# Predicted effects of substitutions in a nanobody against a DUF3783 domain-containing protein

The surface covered by the binder is a mixed one: the exposed edge of a strand, the loops beside it, and helices that bring both greasy and charged side chains to the contact. It belongs to a DUF3783 domain-containing protein from Clostridium, and the binder is a nanobody, a single antibody domain with three variable loops (CDR1 to CDR3). Structures and binding changes alike are outputs of a computational model, and none was observed in an experiment.

Target sequence: MIGLNRKVLLVYGFNEEEKSILKKLVIENKIPSFKCIDKSMATNSLECILCDVDNSKYYGELPEEKVVLFNSCKDKEVTKAISTIKENISMDVIFAMVTETSVKWSFKELLEHLIEEREWFKNNSK

Starting nanobody sequence: EVQLVESGGGLVQAGGSLRLSCVASGINIEFKFLAWYRQPPGNERDWVATIVGNSTSYADSVKGRFTVSRDNAKNTLYLQMNSLEPEDTATYYCWDLFYEIWGQGTLVTVSS

Computed backbone of the complex, before any changes:
Amino acid sequence: MIGLNRKVLLVYGFNEEEKSILKKLVIENKIPSFKCIDKSMATNSLECILCDVDNSKYYGELPEEKVVLFNSCKDKEVTKAISTIKENISMDVIFAMVTETSVKWSFKELLEHLIEEREWFKNNSK
Amino acid sequence: EVQLVESGGGLVQAGGSLRLSCVASGINIEFKFLAWYRQPPGNERDWVATIVGNSTSYADSVKGRFTVSRDNAKNTLYLQMNSLEPEDTATYYCWDLFYEIWGQGTLVTVSS
């Protein structure tokens, strides 16, 4: 499976207009290309998603959050993508790195972890 | 509370080595974009090194002498500084891009 070294953004929670803007930003601002995660993929591992392997469909609920996960992106690519997305689409986005640890997690597991962390941060930073 | 806390600074002679630590609480550093910056006396903060995923990068002035790393079990970011020069004298800060938080800093003084 070659997808683990794939330079790609995994994006979730963007509507069709926002995805259209993302495509434009990839071309014009030269941010890394992206693959959409939809709710049906939630129980698949990030490894499966990166390799375009569909093991199961999820039919339950997921939080309504905008998420961008960076896979195999370099620091300048990450900083450029974040600033470009914030300037052109939304300031309310959860960002994280895909790692050798999280690549084996399901998207649902990672999403829930990231939301829990953000809520902890909000409650403990004041 | 959520914090980044630097330690390991101090006085060292030129040519010496120090290892700085940045302990994070409230966030999981493995999934974050982390960097070291430094502020020389009377100057602005300068970027030193970045670690993000499996990627590291360094300012030209420190390449080959400084190494950034992380220990996920300890939720700690490190900066190994070798072959220190007086020009490395600064307060060193760790920083996370995703939450846009800074540590309080740790002072490194390199004497000739």

Numbering runs sequentially along each chain and does not follow an antibody scheme. In the starting model, CDR3 residue F98 of the binder sat among target residues F70, V78, I82, F95, A96 and M97, which form a largely hydrophobic patch. CDR1 lay along the target's strand end and neighboring helix: binder F31 paired backbone to backbone with target M97, binder E30 hydrogen-bonded to target T99 and T101, and binder K32 formed a salt bridge with target E117. CDR2 approached target D75. Each step below changed the working design, meaning the best design up to that point.

## 1. F33M/S57N

This step joined a CDR1 substitution, F33M, with a CDR2 substitution, S57N. The pair was predicted to be beneficial, and both changes entered the working design. Binder F33 had packed on target D75, V78 and T79; M33 kept D75 and V78 but lost T79. At position 57, asparagine hydrogen-bonded to target D75 just as serine had. These contacts do not account for the gain, and because the substitutions were made together, neither can be credited with it.

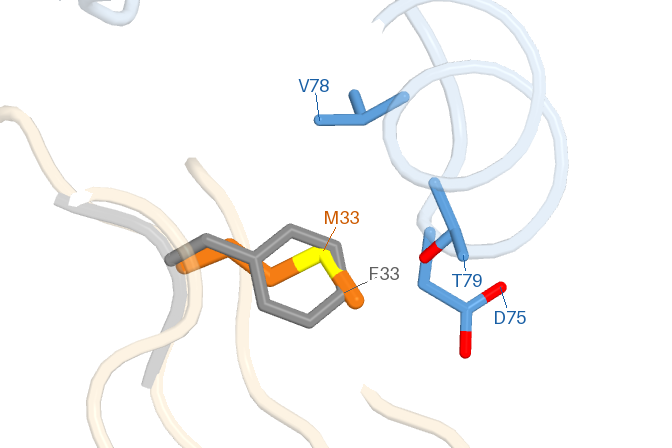
Close-up of F33M, with the old side chain in gray, the new one in orange, and target residues D75, V78 and T79 in blue. These views use one predicted model apiece and draw its polar contacts as dashes; a bond that most other predictions lack is treated as absent in the text.

## 2. F98R

F98R placed an arginine in the middle of CDR3. The calculation strongly disfavored it, and the working design was unchanged. Phenylalanine had packed on target F70, V78, I82, F95, A96 and M97. With arginine, the model found no placement it could trust, so no replacement contacts can be described. A likely reason is that a positive charge is poorly suited to such a hydrophobic patch.

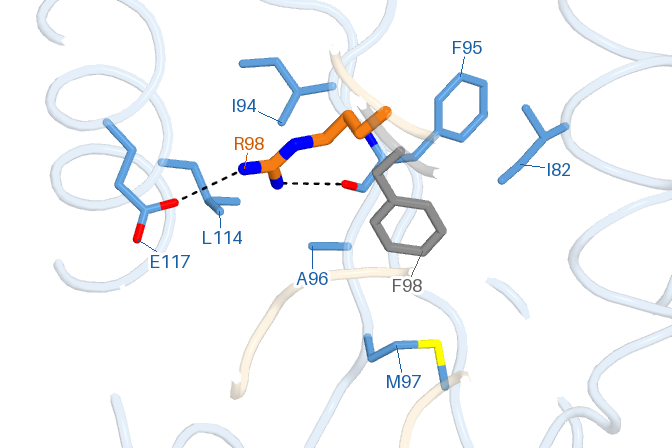
Close-up of F98R, with target residues I82, I94, F95, A96, M97, L114 and E117.

## 3. E100Y

E100Y changed a CDR3 residue near the end of the loop. It was computed to be highly unfavorable and was not carried forward. In the working design, binder E100 formed a salt bridge with target K86. Tyrosine has no negative charge with which to keep that bridge, and its loss may have contributed to the result. The variant's own arrangement was too uncertain to show what tyrosine did instead.

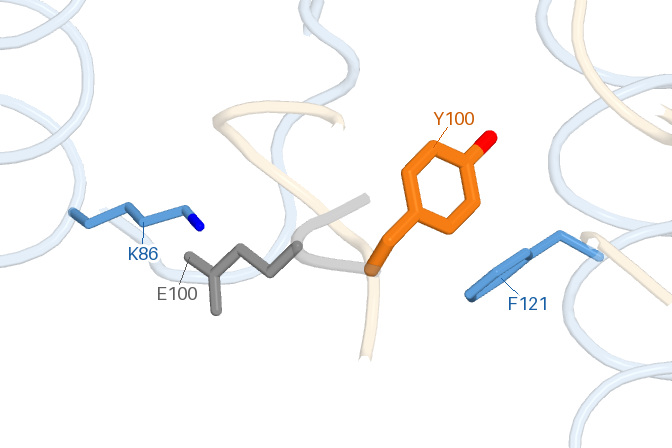
Close-up of E100Y, the variant laid onto the earlier design's pose, with target residues K86 and F121.

## 4. F31V

F31V shortened a CDR1 side chain. The modelled interaction became much weaker, so F31 stayed. That phenylalanine packed on target T99, S102, W105 and H113, while its backbone hydrogen-bonded to the backbone of target M97. The valine variant gave no dependable pose in which to look for these contacts. Valine is still hydrophobic but considerably smaller, and it may fill the space too poorly; this is an inference.

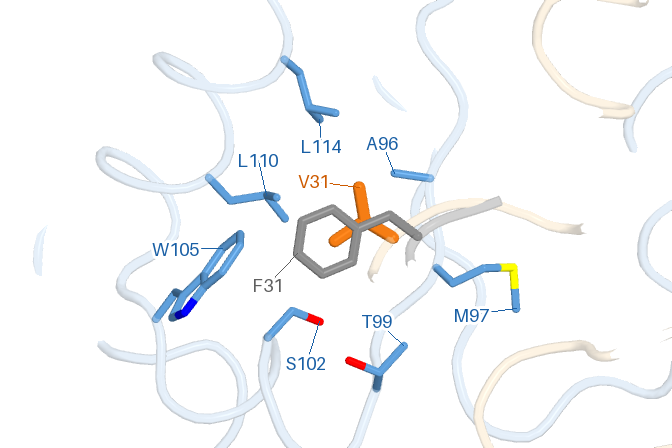
Close-up of F31V, with target residues A96, M97, T99, S102, W105, L110 and L114.

## 5. F31L

F31L, at the same CDR1 position, was predicted to be beneficial, and leucine joined the working design. The backbone pairing with target M97 remained, but the packing of phenylalanine on target T99, S102, W105 and H113 was no longer seen. The improvement therefore came despite fewer visible side-chain contacts, and the contacts do not explain it. Leucine is larger than valine and, like phenylalanine, fully hydrophobic, so the result does not contradict a need for some greasy bulk here.

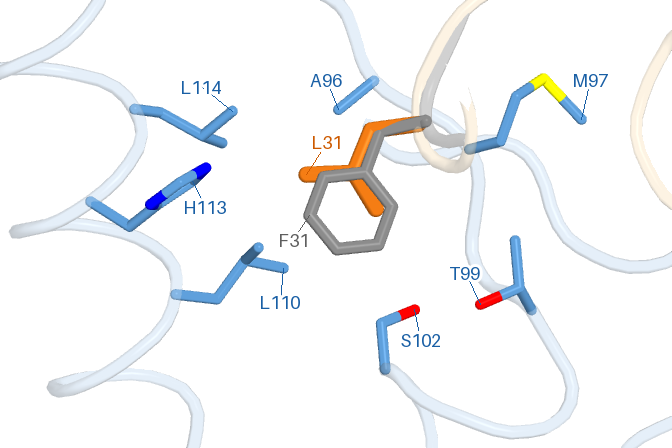
Close-up of F31L, with target residues A96, M97, T99, S102, L110, H113 and L114.

## 6. F98M

F98M replaced the central CDR3 phenylalanine with a flexible, hydrophobic side chain. By the model, this variant was far less likely to bind, and F98 was retained. The phenylalanine's packing on target F70, V78, I82, F95, A96 and M97 could not be compared with anything reliable, since the methionine complex was not placed with confidence. Methionine is itself hydrophobic, so loss of greasy character cannot be the explanation, and the contacts offer no other.

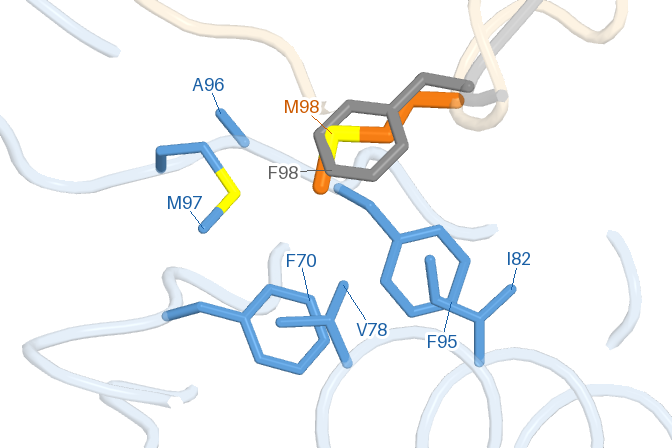
Close-up of F98M, with target residues F70, V78, I82, F95, A96 and M97.

## 7. F98L

F98L put leucine at that same CDR3 position. It was predicted to be roughly neutral, and the working design kept phenylalanine. Leucine packed on target F95 and M97 but gave up F70, V78, I82 and A96. Elsewhere, the backbone of binder V2 paired with that of target N124, binder L31 packed on target L110, and binder M33 regained target T79. These gains may have offset the thinner packing at position 98, though the model does not isolate their effects.

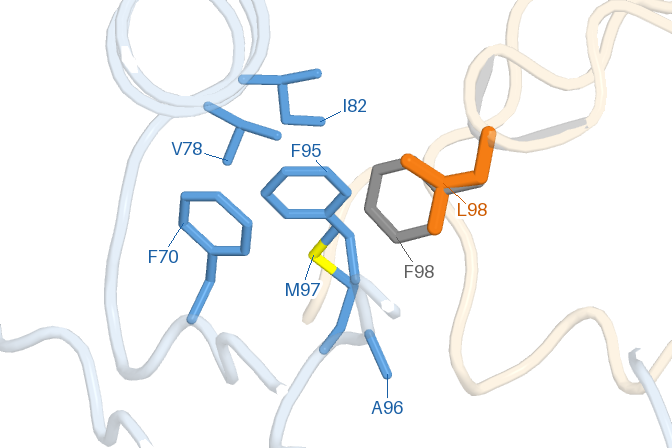
Close-up of F98L, with target residues F70, V78, I82, F95, A96 and M97.

## 8. L31Y

L31Y returned an aromatic ring to CDR1 position 31, now with a hydroxyl group. The calculation strongly disfavored it, leaving L31 in place. Before the change, the backbone of L31 hydrogen-bonded to the backbone of target M97; afterward, the modelled complex was too unsure for contacts to be assigned. Phenylalanine had been accommodated here, so the added polar hydroxyl is a plausible source of the trouble, but this remains an inference.

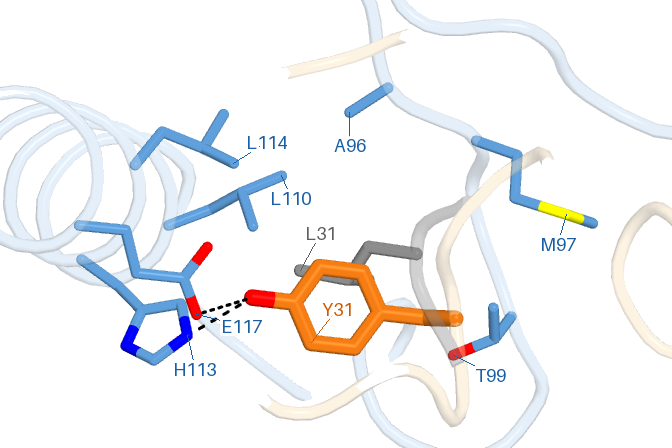
Close-up of L31Y, with target residues A96, M97, T99, L110, H113, L114 and E117.

## 9. L97F

L97F enlarged a CDR3 side chain next to F98. It was computed to be favorable, and F97 became part of the working design. Binder L97 had packed on target I82, whereas F97 packed on target T79. At the same time, binder N28 gained a hydrogen bond to target H113, and binder L31 gained packing on target L110. The larger aromatic side chain may suit this helical surface better, but the shifts in CDR1 could equally have contributed.

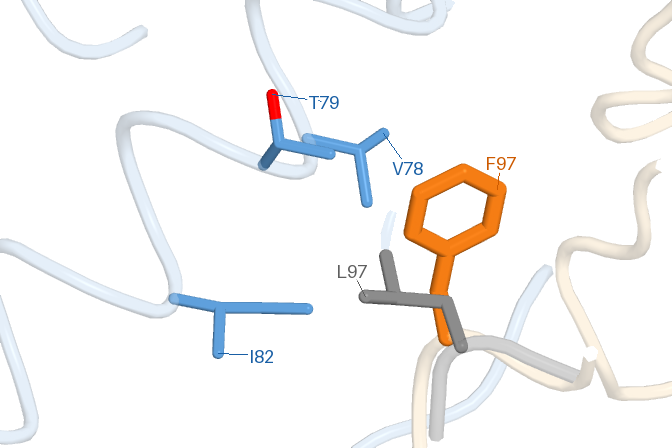
Close-up of L97F, with target residues V78, T79 and I82.

## 10. Y99F

Y99F removed a hydroxyl group from CDR3. The substitution was predicted to be deleterious, and Y99 remained. Tyrosine hydrogen-bonded to target E117 and to the backbone of target R118, while packing on E117 and F121. Phenylalanine kept that packing and added R118, but could make neither hydrogen bond. Their loss is the likeliest reason for the decline. Nearby, binder Q3 lost its contacts with target F121 and N124, while binder V2 gained packing on W120 and F121.

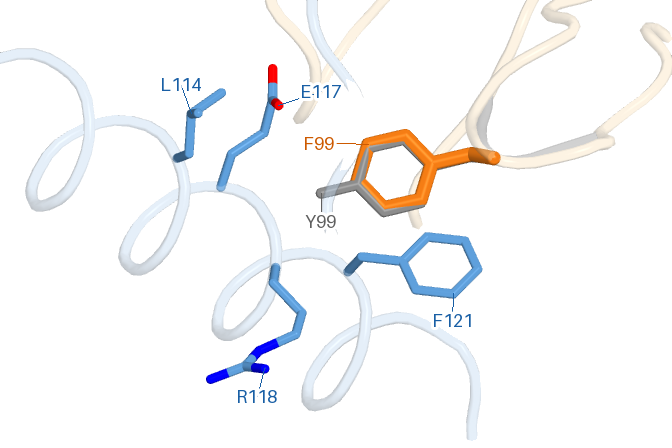
Close-up of Y99F, with target residues L114, E117, R118 and F121.

## 11. K32H

K32H exchanged a CDR1 lysine for histidine. The predicted effect was close to neutral, so the working design kept lysine. The salt bridge from binder K32 to target E117 gave way to a hydrogen bond and packing by H32 on the same residue. That continued polar contact may explain why little changed. Around it, Q3 and N28 of the binder lost contacts with target F121, N124 and H113, while V2, M33 and N54 gained packing on target F121, M97 and T99 respectively.

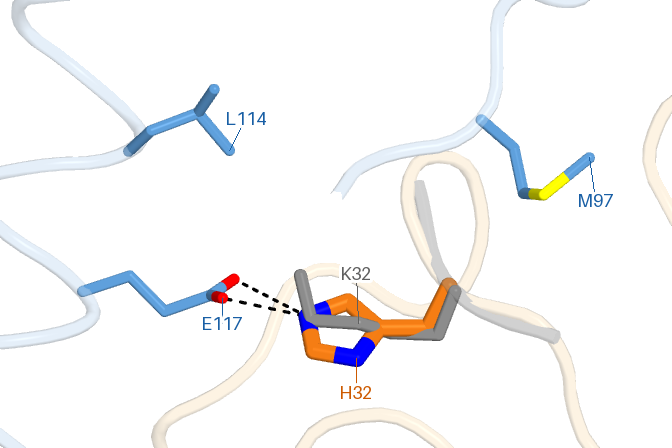
Close-up of K32H, with target residues M97, L114 and E117.

## 12. Y99W

Y99W introduced a larger aromatic side chain into CDR3. It was predicted to be strongly deleterious and was not adopted. Tryptophan preserved the hydrogen bond to target E117 and packed on I94, E117 and R118. It lost tyrosine's hydrogen bond to the backbone of target R118 and its packing on F121. Binder Q3 and N28 also lost contacts. The extra bulk may have disturbed the fit; aromatic character alone was evidently not sufficient at this position.

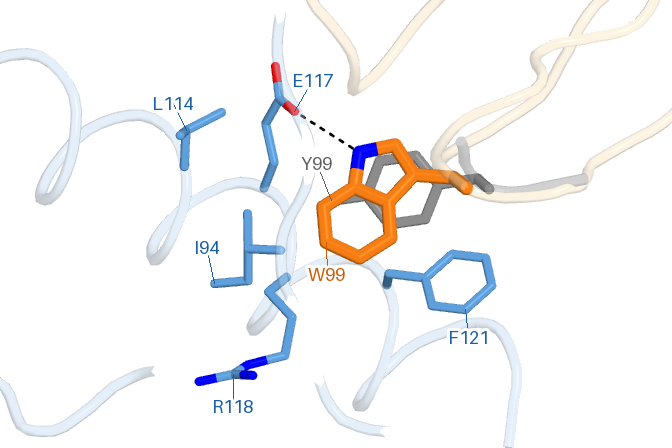
Close-up of Y99W, with target residues I94, L114, E117, R118 and F121.

## 13. E30R

E30R reversed the charge of a CDR1 side chain. By the model, the variant was much less likely to bind, and E30 was kept. This glutamate hydrogen-bonded to target T99 and T101 and to the backbone of S102, and also packed on the threonines. No trustworthy pose emerged for arginine. Replacing a negative group with a longer, positive one probably upset this hydrogen-bonding arrangement, although its new surroundings cannot be read from the model.

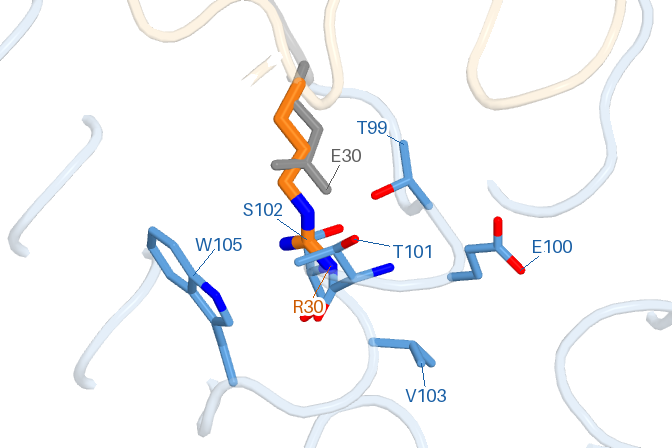
Close-up of E30R, the variant laid onto the earlier design's pose, with target residues T99, E100, T101, S102, V103 and W105.

## 14. N54V

N54V replaced a polar CDR2 residue with a hydrophobic one. The modelled interaction got weaker, and N54 stayed in the working design. Asparagine had only grazed target T99 and E100; valine made no lasting contact with the target. Binder L31 also lost its packing on target L110, while M33 gained T79 and Y99 gained R118. Loss of a polar group beside this polar loop might matter, but such slight direct contacts leave the reason uncertain.

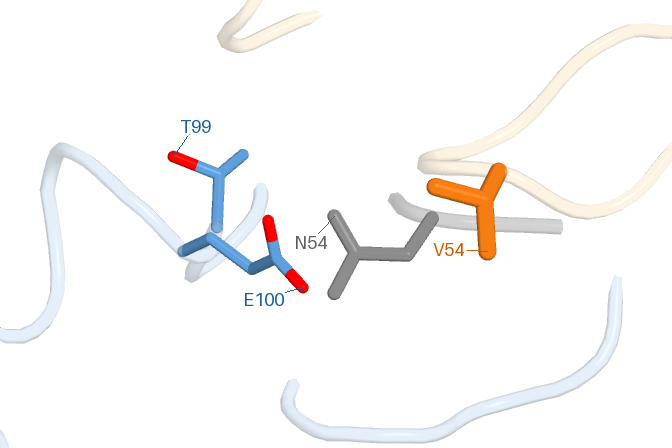
Close-up of N54V, with target residues T99 and E100.

## 15. I101K

I101K put a positive charge at the end of CDR3. It was computed to be unfavorable, and I101 was retained. Isoleucine had packed on target F121, whereas lysine merely brushed target S125. The exchange of a hydrophobic contact for a charged side chain with little to hold is a reasonable explanation. Binder Q3 also lost its packing on F121 and N28 its hydrogen bond to H113, while Y99 gained packing on R118.

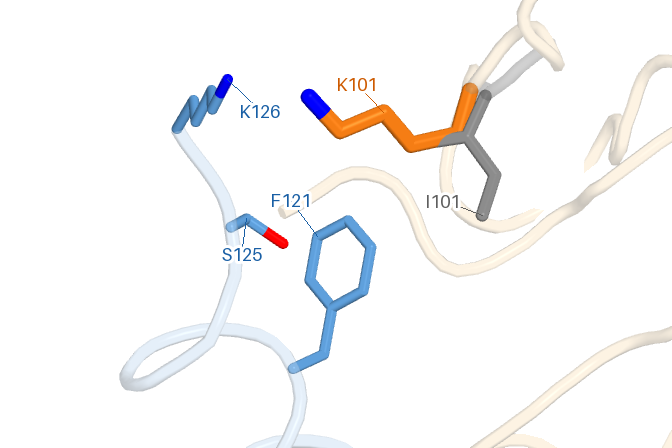
Close-up of I101K, with target residues F121, S125 and K126.

## 16. G53D/F97W

This step combined G53D in CDR2 with F97W in CDR3. The pair was disfavored by the calculation, and neither change was kept. Binder G53 had lightly touched target M97, V98 and T99; D53 packed on T99. At position 97, tryptophan packed on target T79 as phenylalanine had. Binder L31 lost its packing on target L110, and V52 lost target D75. Those losses may have contributed, but the decline cannot be assigned to either substitution.

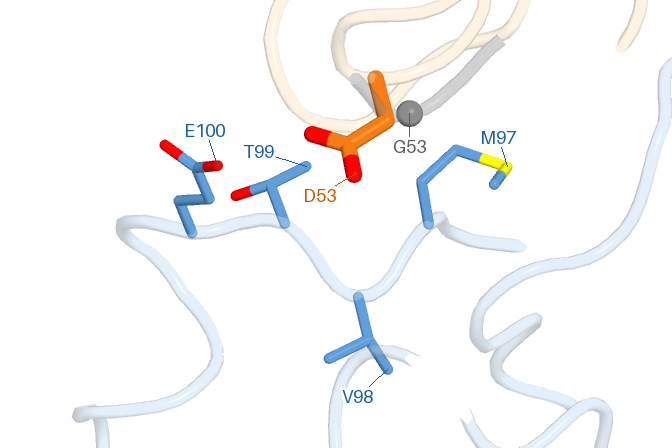
Close-up of G53D, with target residues M97, V98, T99 and E100.

## Final design and what the target favors

The best design overall was the one reached with L97F, carrying F31L, F33M, S57N and L97F. The model predicted a large improvement over the starting nanobody and was confident in the interface.

Final nanobody sequence: EVQLVESGGGLVQAGGSLRLSCVASGINIELKMLAWYRQPPGNERDWVATIVGNSTNYADSVKGRFTVSRDNAKNTLYLQMNSLEPEDTATYYCWDFFYEIWGQGTLVTVSS

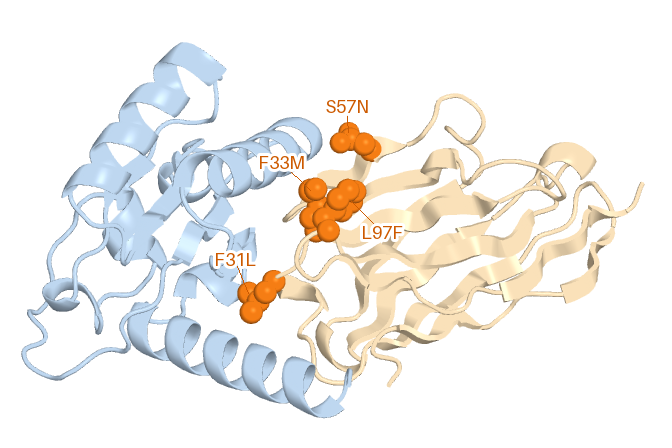
The whole final complex, with the target in pale blue, the binder in pale orange, and the side chains that differ from the start as orange spheres.

The predictions favor a binder that fills the target's hydrophobic patch around F70, V78, I82, F95, A96 and M97. Binder position 98 did this best with phenylalanine. Leucine was tolerated, but arginine and, less explicably, methionine were not. At position 31, beside target M97, leucine was preferred to phenylalanine, while valine and tyrosine fared badly, so a hydrophobic side chain of moderate size seems the safest choice.

The target's charged and polar rim calls for matching partners. Tyrosine was favored at binder position 99, where it both hydrogen-bonded and packed along target E117, R118 and F121; neither phenylalanine nor tryptophan replaced it well. Binder E30 suited target T99, T101 and S102, and binder E100 suited K86. Position 32 was more forgiving, as lysine and histidine both engaged E117. At position 101, the predictions favor a hydrophobic residue against F121 over lysine.

Other lessons are less firm. Phenylalanine improved on leucine at position 97, but tryptophan was tried only alongside G53D. The benefit of M33 and N57 belongs to the pair, and the preference for N54 over valine rests on faint contacts. Overall, the model advises against placing charge in the hydrophobic patch, discarding the polar partners at its rim, or assuming that similar hydrophobic side chains are interchangeable.